# Nanobody mutations against ribosomal protein uL23

An arginine flanked by leucine and proline stands on a strand near the N terminus of the target, large ribosomal subunit protein uL23, putting a positive charge between two nonpolar side chains. The binder designed against this site is a nanobody (VHH). All structures and outcomes here come from computation, not measurement.

Target sequence: MDARDIILRPVITEKSTNLMDDKKYTFDVLLTATKTQVRNAVEEIFDVKVKSVNIMNVRGKDKRVGRYTGKTARRRKAIVALTDDSNDIKIFQENTEDNK

Starting nanobody: EVQLVESGGGLVQPGGSLRLSCAASGRSFIYDTLAWYRQAPGKGRELVAGITWLGSTKYADSVKGRFTISRDNAKNTLYLQMNSLRPEDTAVYYCAALEEPRHFGDDDPLGDYDYWGQGTLVTVSS

Predicted starting complex, target first:
């Protein structure tokens, strides 16, 4: 399985942004991803050193779609903590300036 | 008022090349999964190529080795380079974007994407 197939998109919220100061980065990952798969994928893709991975399964939430109530899709999130001597992950570069 | 606008379609001879562009406006699609779909006359839409946030790609078997999907996040633009075109590539090509995190797999369903363009016609004939 390709490493880039495991990491689906960054989670960018006030909480996840605050965690970046502590070298922790939050991603949506494959529903079947293991901690080892996430570690290896993040290290390969971003050229970083991973200290730990915490996995959270997020169940769907109720939401109204027309006259029916449904649920959002299940998500699997990973909080990836980097070692102190690791490079940072630069996920905000696309939001603030042209790509170099 | 989010828009996806395709361009670059036209008439081309077999063996020729075209480059399709999809200009996006109204929001950033940097973190989205982007895709090209096509629909030939009298047929359903089928996935041609997709590209994830991190650049993982998927191609329909019929276009592998001939088509290349790419994205330019600075210009908020999706591309499809089509080489070695064949008459069976004749179709209306659609750009699509999906906000929800999804993985491309061999058996991924052809699901509804959140945003679609209006299409650009590609005709391959001698």
């Amino acid at each position: 399985m390709d490493a880039r197939d495991i990491i689906l998109r960054p989670v960018i919220t006030e909480k996840s942004t605050n965690l970046m100061d502590d070298k922790k980065y939050t991603f949506d990952v494959l529903l079947t991803a293991t901690k080892t798969q996430v570690r290896n994928a993040v290290e390969e893709i971003f050229d970083v050193k991973v200290k730990s991975v915490n996995i959270m399964n997020v169940r769907g939430k109720d939401k109204r779609v027309g006259r029916y109530t449904g649920k959002t899709a299940r998500r699997r999130k990973a909080i990836v903590a980097l070692t102190d001597d690791s490079n940072d992950i630069k996920i905000f570069q696309e939001n603030t300036e042209d790509n170099k | 008022e989010v828009q996806l606008v395709e361009s670059g379609g036209g008439l081309v001879q077999p063996g020729g090349s075209l480059r399709l562009s999809c200009a996006a406006s109204g929001r950033s699609f940097i973190y989205d999964t982007l895709a090209w779909y096509r629909q030939a006359p009298g047929k359903g839409r089928e996935l041609v190529a997709g590209i994830t946030w991190l650049g993982s790609t998927k191609y329909a078997d019929s276009v592998k080795g001939r088509f290349t999907i790419s994205r330019d996040n600075a210009k908020n633009t999706l591309y499809l380079q089509m080489n070695s075109l064949r008459p069976e590539d004749t179709a209306v090509y659609y750009c699509a974007a999906l906000e929800e995190p999804r993985h491309f797999g061999d058996d991924d369903p052809l699901g509804d994407y959140d945003y679609w363009g209006q299409g650009t016609l590609v005709t391959v004939s001698s």

Numbering runs sequentially along each chain, not by an antibody scheme. Each candidate is made from and compared with the incumbent, the best design so far.

## L54H, S56G and E100D

The predicted change in binding for L54H, S56G and E100D is a decrease. Neither the starting nanobody nor this candidate, altered in CDR2 and CDR3, docks reliably, so contacts cannot explain the difference.

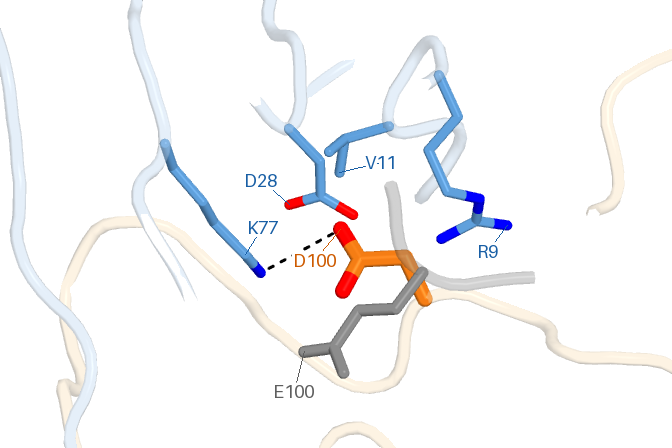
E100D near target Arg9, Val11, Asp28 and Lys77, with the old side chain overlaid in gray, the new one in orange and target residues in blue. The close-ups each come from a single predicted structure, whose polar contacts are dashed; the text follows the consensus of the predictions, so the two can differ.

## R102Y

For this binder, R102Y is predicted to help binding, and it is carried forward. The nanobody now has a credible pose, but its CDR3 Tyr102 only grazes target Leu8, which hardly explains the gain.

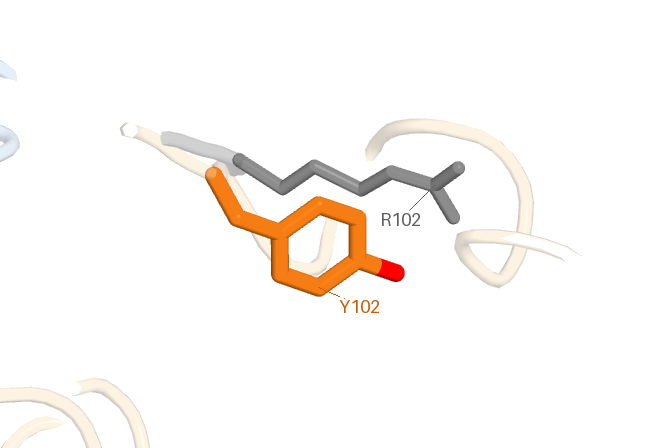
R102Y, with no target residue close enough to draw.

## G55F

With G55F in place, predicted binding rises, giving a new incumbent. In CDR2, Gly55 only brushes target Arg4, whereas Phe55 makes a backbone hydrogen bond to it. Replacing flexible glycine may steady the loop.

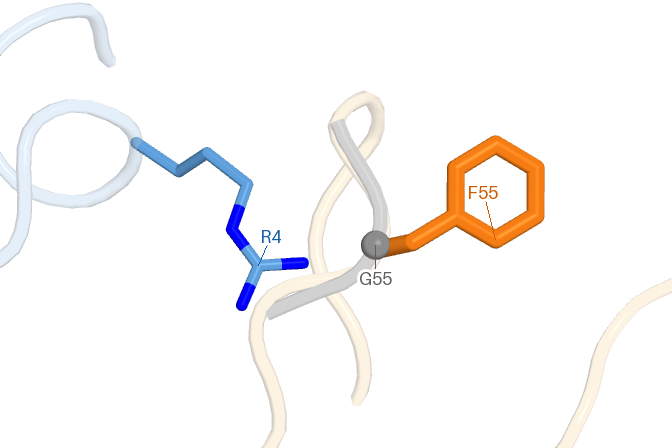
G55F beside target Arg4.

## Y31Q and D32A

Modelled affinity following Y31Q and D32A decreases sharply. In the incumbent's CDR1, Tyr31 lies against target Pro10 and Ile12, hydrogen-bonds to the Ile91 backbone, and bonds through its own backbone to target Arg9. Binder Asp32 forms a salt bridge with that arginine. The candidate has no reliable pose, and either mutation could be responsible.

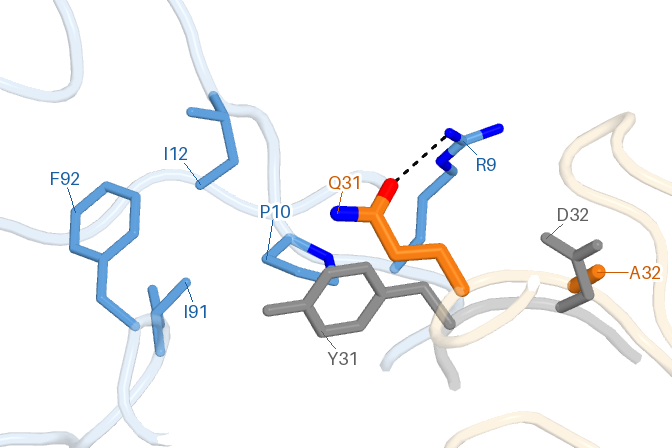
Y31Q and D32A with target Arg9, Pro10, Ile12 and Ile91.

## F104L

F104L amounts to a roughly neutral change in predicted binding and is not kept. Neither side chain at this CDR3 position holds a steady contact with the target.

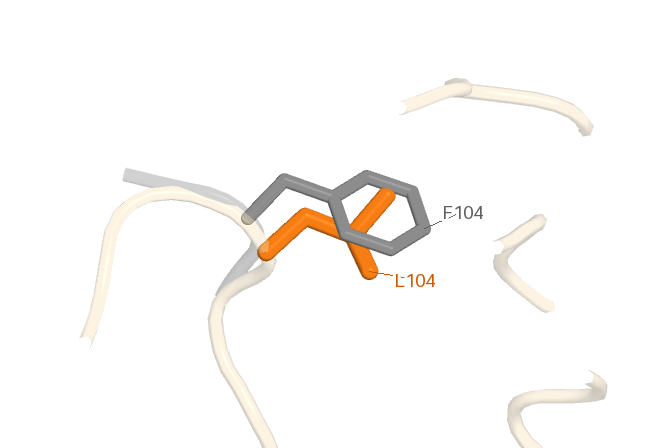
F104L, with no target residue within drawing range.

## Y31E and L54V

The computed change for Y31E with L54V is a large decrease in binding, and docking becomes uncertain. Binder Leu54 in CDR2 normally nestles against target Arg4, Ile7, Ile45 and Phe46. Valine may be too short for this largely hydrophobic patch, while glutamate puts a charge where the tyrosine ring packs. The two effects cannot be separated.

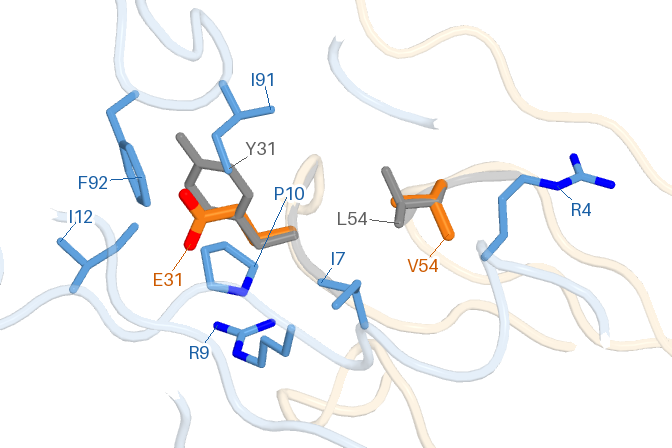
Y31E and L54V overlaid on the earlier pose, near target Arg4, Ile7, Pro10 and Ile91.

## I30R, T33A and Y102R

Together, I30R, T33A and Y102R help predicted binding, and all three are kept. In CDR1, Arg30 lightly touches target Ile91 and Gln93, where Ile30 has no lasting contact; position 33 has none before or after. Binder position 102 returns to arginine and still skims target Leu8, so tyrosine is not essential there. No single mutation can take the credit.

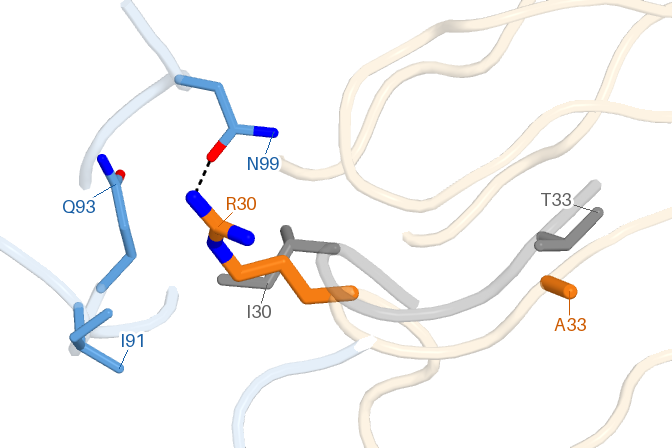
I30R and T33A with target Ile91, Gln93 and Asn99.

## D32F

With D32F in place, modelled binding falls. Binder Asp32 gives up its salt bridge to target Arg9, and phenylalanine finds no steady partner. The pose shifts, bringing binder Ala74 against target Thr96, which apparently does not repay the lost charge pair.

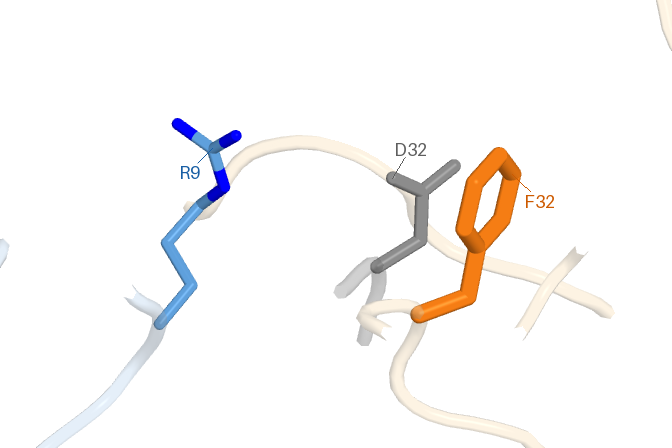
D32F beside target Arg9.

## R30S, L54F and E99K

Expected affinity after R30S, L54F and E99K drops far below the incumbent's, and no dependable pose remains. Phenylalanine may crowd the patch that binder Leu54 occupies. In CDR3, Glu99 makes a backbone hydrogen bond to target Arg9, so lysine could bring like charges together. Any of the three mutations may contribute.

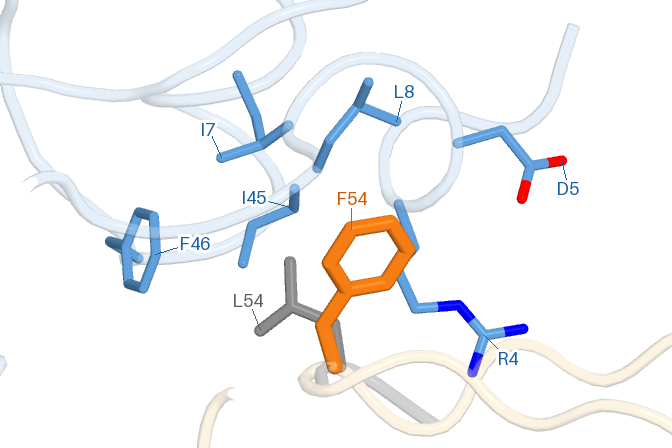
L54F overlaid on the earlier pose, among target Arg4, Ile7, Ile45 and Phe46.

## S56W

S56W is a major setback for predicted binding. Ser56 in CDR2 rests on target Arg4 and hydrogen-bonds to target Asp5, whereas the candidate has no settled placement. Tryptophan lacks the hydroxyl and is probably too bulky beside this helix.

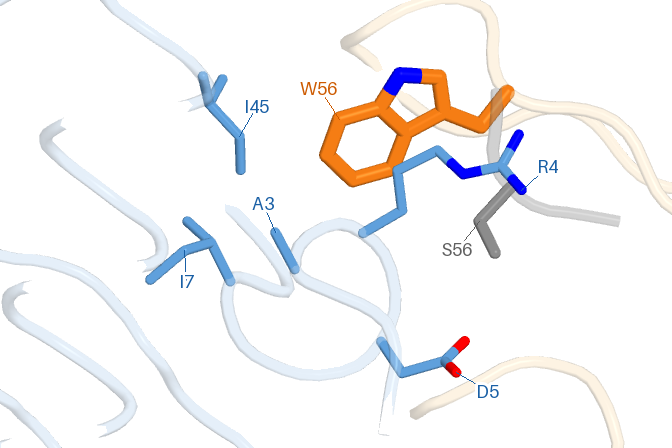
S56W near target Ala3, Arg4 and Asp5.

## E100D and P101H

The predicted effect of E100D with P101H is a steep decrease in binding. In the incumbent's CDR3, Glu100 forms a salt bridge with target Arg75, and Pro101 sits against target Leu8, Asp28 and Arg75. A shorter acid, the loss of the rigid proline, or both could explain why the candidate does not dock convincingly.

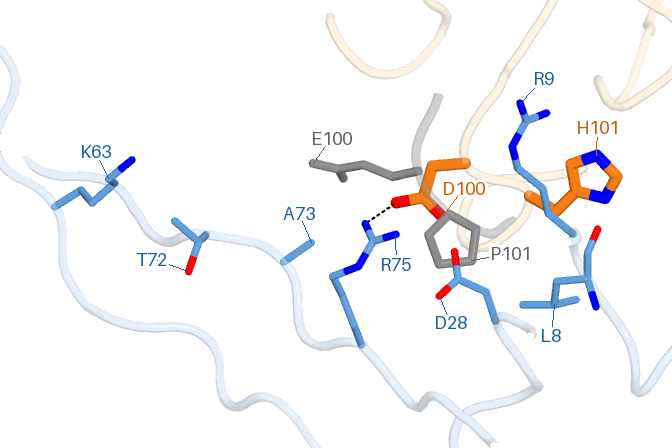
E100D and P101H with target Leu8, Arg9, Asp28 and Arg75.

## E100D and D114P

E100D with D114P is expected to hinder binding. Binder Asp100 loses the salt bridge to target Arg75, plausibly because it is one methylene shorter. The pose shifts, parting binder Phe55 from target Asn99 and binder Pro101 from target Asp28. CDR3 position 114 makes no steady contact either way, though proline could reshape the loop.

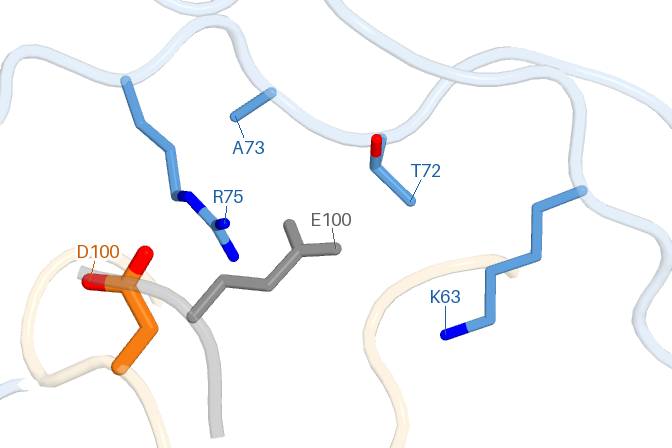
E100D near target Lys63, Thr72, Ala73 and Arg75.

## P101F

With P101F alone, computed binding falls steeply and the pose becomes unreliable. Binder Pro101 probably supplies both a compact fit against target Leu8, Asp28 and Arg75 and a backbone constraint that phenylalanine cannot provide.

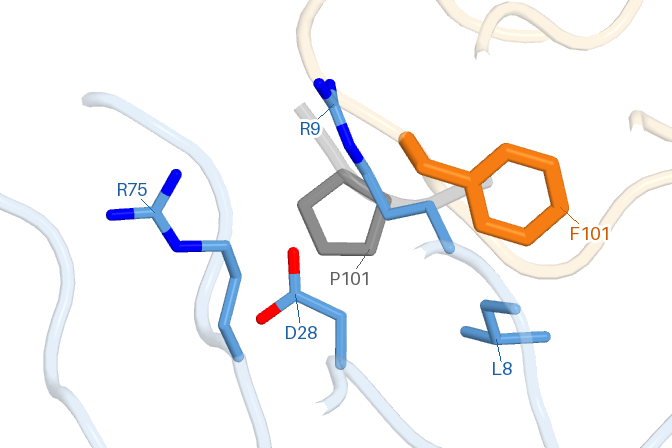
P101F with target Leu8, Arg9, Asp28 and Arg75.

## Y31K

Predicted affinity following Y31K decreases greatly, leaving no trustworthy pose. A flexible, charged lysine seems a poor substitute for the binder's aromatic ring against target Pro10 and Ile12.

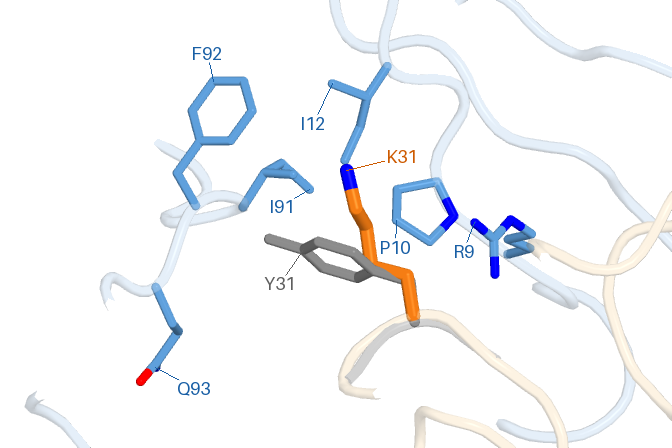
Y31K overlaid on the earlier pose, near target Arg9, Pro10, Ile12 and Ile91.

## Y31H, E99K and E100Y

Y31H, E99K and E100Y add up to a large predicted setback, with no clear docking position. The binder trades its tyrosine for a smaller, more polar ring, gains a positive charge near target Arg9, and loses the acid that pairs with target Arg75. Each mutation's share is unknown.

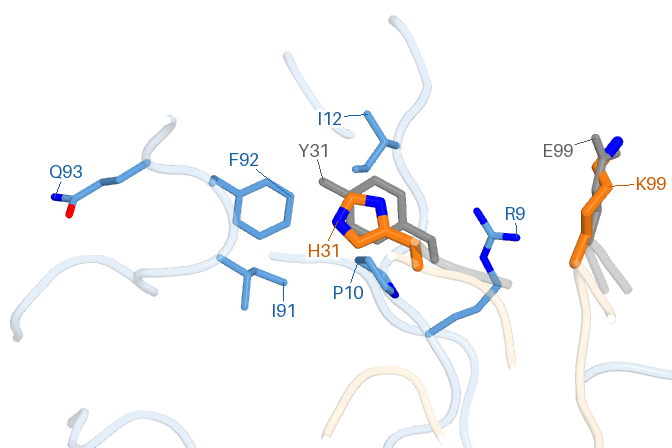
Y31H and E99K with target Arg9, Pro10, Ile12 and Ile91.

## F104L, G105L and D112E

The modelled change in binding for F104L, G105L and D112E is an increase, and this CDR3 candidate becomes the incumbent. Binder Leu104 now packs against target Asp5 and Leu30, while positions 105 and 112 still lack steady contacts. The pose shifts, and binder Arg102 settles against target Arg75. The binder also loses the Asp32 salt bridge and the packing of Trp53 on target Leu8 and Phe55 on target Asn99. F104L alone is about neutral in an earlier incumbent, so its new contacts probably depend on other mutations.

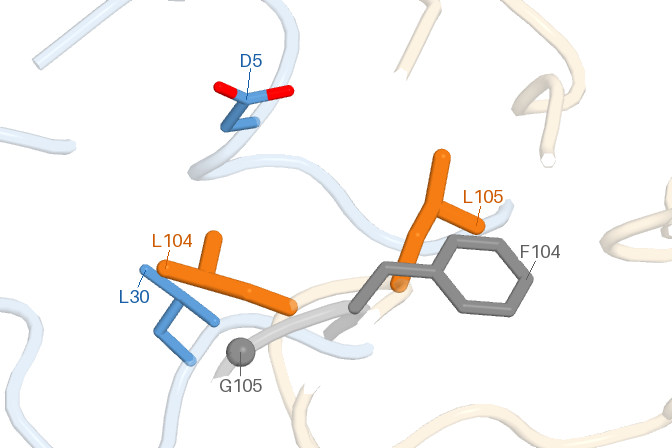
F104L and G105L with target Asp5 and Leu30.

## L54I

L54I severely hinders predicted binding. Binder Leu54 contacts target Arg4, Ile45 and Phe46 and makes a backbone hydrogen bond to Arg4; with isoleucine, no reliable pose emerges. The two are isomers, so shape probably matters beyond hydrophobicity.

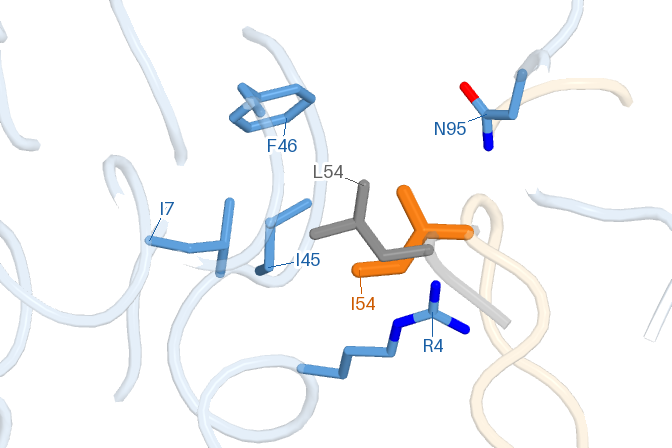
L54I among target Arg4, Ile7, Ile45 and Phe46.

## Y31F and D32F

With Y31F and D32F in place, predicted binding rises, and both are kept. Binder Phe31 still packs against target Pro10 and Ile91, exchanges target Ile12 for Phe92, and loses the hydrogen bond to the Ile91 backbone. Binder Phe32 has no steady partner, and binder Pro101 loses contact with target Arg9. The incumbent's Asp32 only brushes Arg9, which may make it cheaper to replace than when it holds a salt bridge. Neither mutation is tested alone in this background.

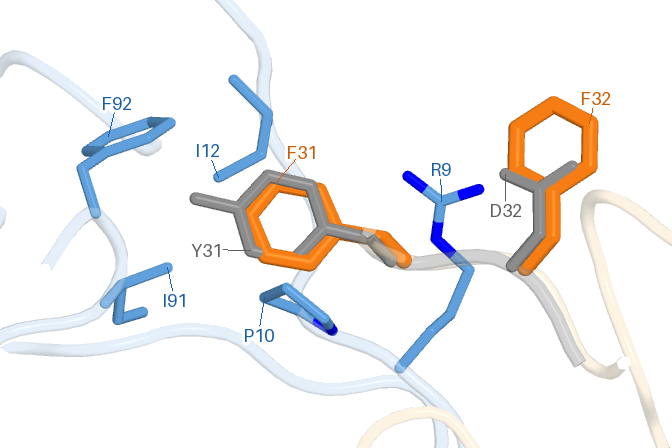
Y31F and D32F with target Arg9, Pro10, Ile91 and Phe92.

## R30I and P101I

Computed affinity after R30I and P101I decreases sharply, and the pose is uncertain. The incumbent's Arg30 hydrogen-bonds to the backbone of target Ile91, and its Pro101 rests on target Leu8. Losing the proline fits the other results at that position, though R30I may also contribute.

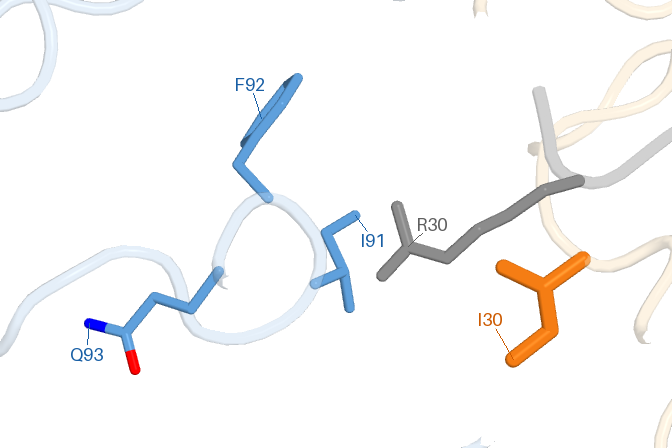
R30I near target Ile91, Phe92 and Gln93.

## The resulting nanobody

The best design is the candidate that adds Y31F and D32F. It carries I30R, Y31F, D32F, T33A, G55F, F104L, G105L and D112E, has a confidently modelled interface, and is predicted to bind far better than the start.

Final sequence: EVQLVESGGGLVQPGGSLRLSCAASGRSFRFFALAWYRQAPGKGRELVAGITWLFSTKYADSVKGRFTISRDNAKNTLYLQMNSLRPEDTAVYYCAALEEPRHLLDDDPLGEYDYWGQGTLVTVSS

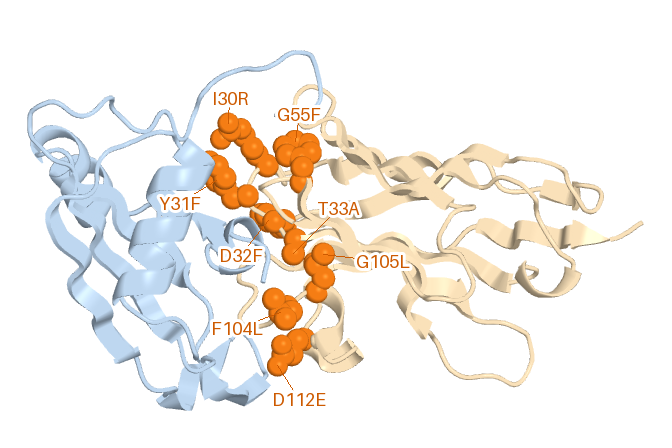
The final complex, with the target pale blue, the binder pale orange and side chains that differ from the start as orange spheres.

## What the target wants from a binder

In CDR1, the predictions favor phenylalanine or tyrosine at position 31 against target Pro10 and Ile91, with Arg30 reaching the target backbone. An acid at binder position 32 appears useful only while it pairs with target Arg9.

In CDR2, they favor leucine specifically at 54, against target Arg4 and Ile45, alongside Phe55, whose backbone bonds to Arg4, and a small serine at 56 that bonds to target Asp5. Binder Trp53, never mutated, hydrogen-bonds to the backbone of target Ile7 and Leu8 and lies against target Arg9, Pro10, Phe27 and Phe46.

In CDR3, they favor Glu100 for its salt bridge to target Arg75 and Pro101 against target Leu8. Binder Glu99 adds a backbone bond to target Arg9, and binder Leu104, with its accompanying mutations, reaches target Asp5 and Leu30.

The predictions argue against a charged or strongly polar side chain at binder position 31, altered shape at 54, bulk at 56 and replacing Pro101. Lysine at 99 and a shorter acid at 100 also look unfavorable, though both are tested only in combination.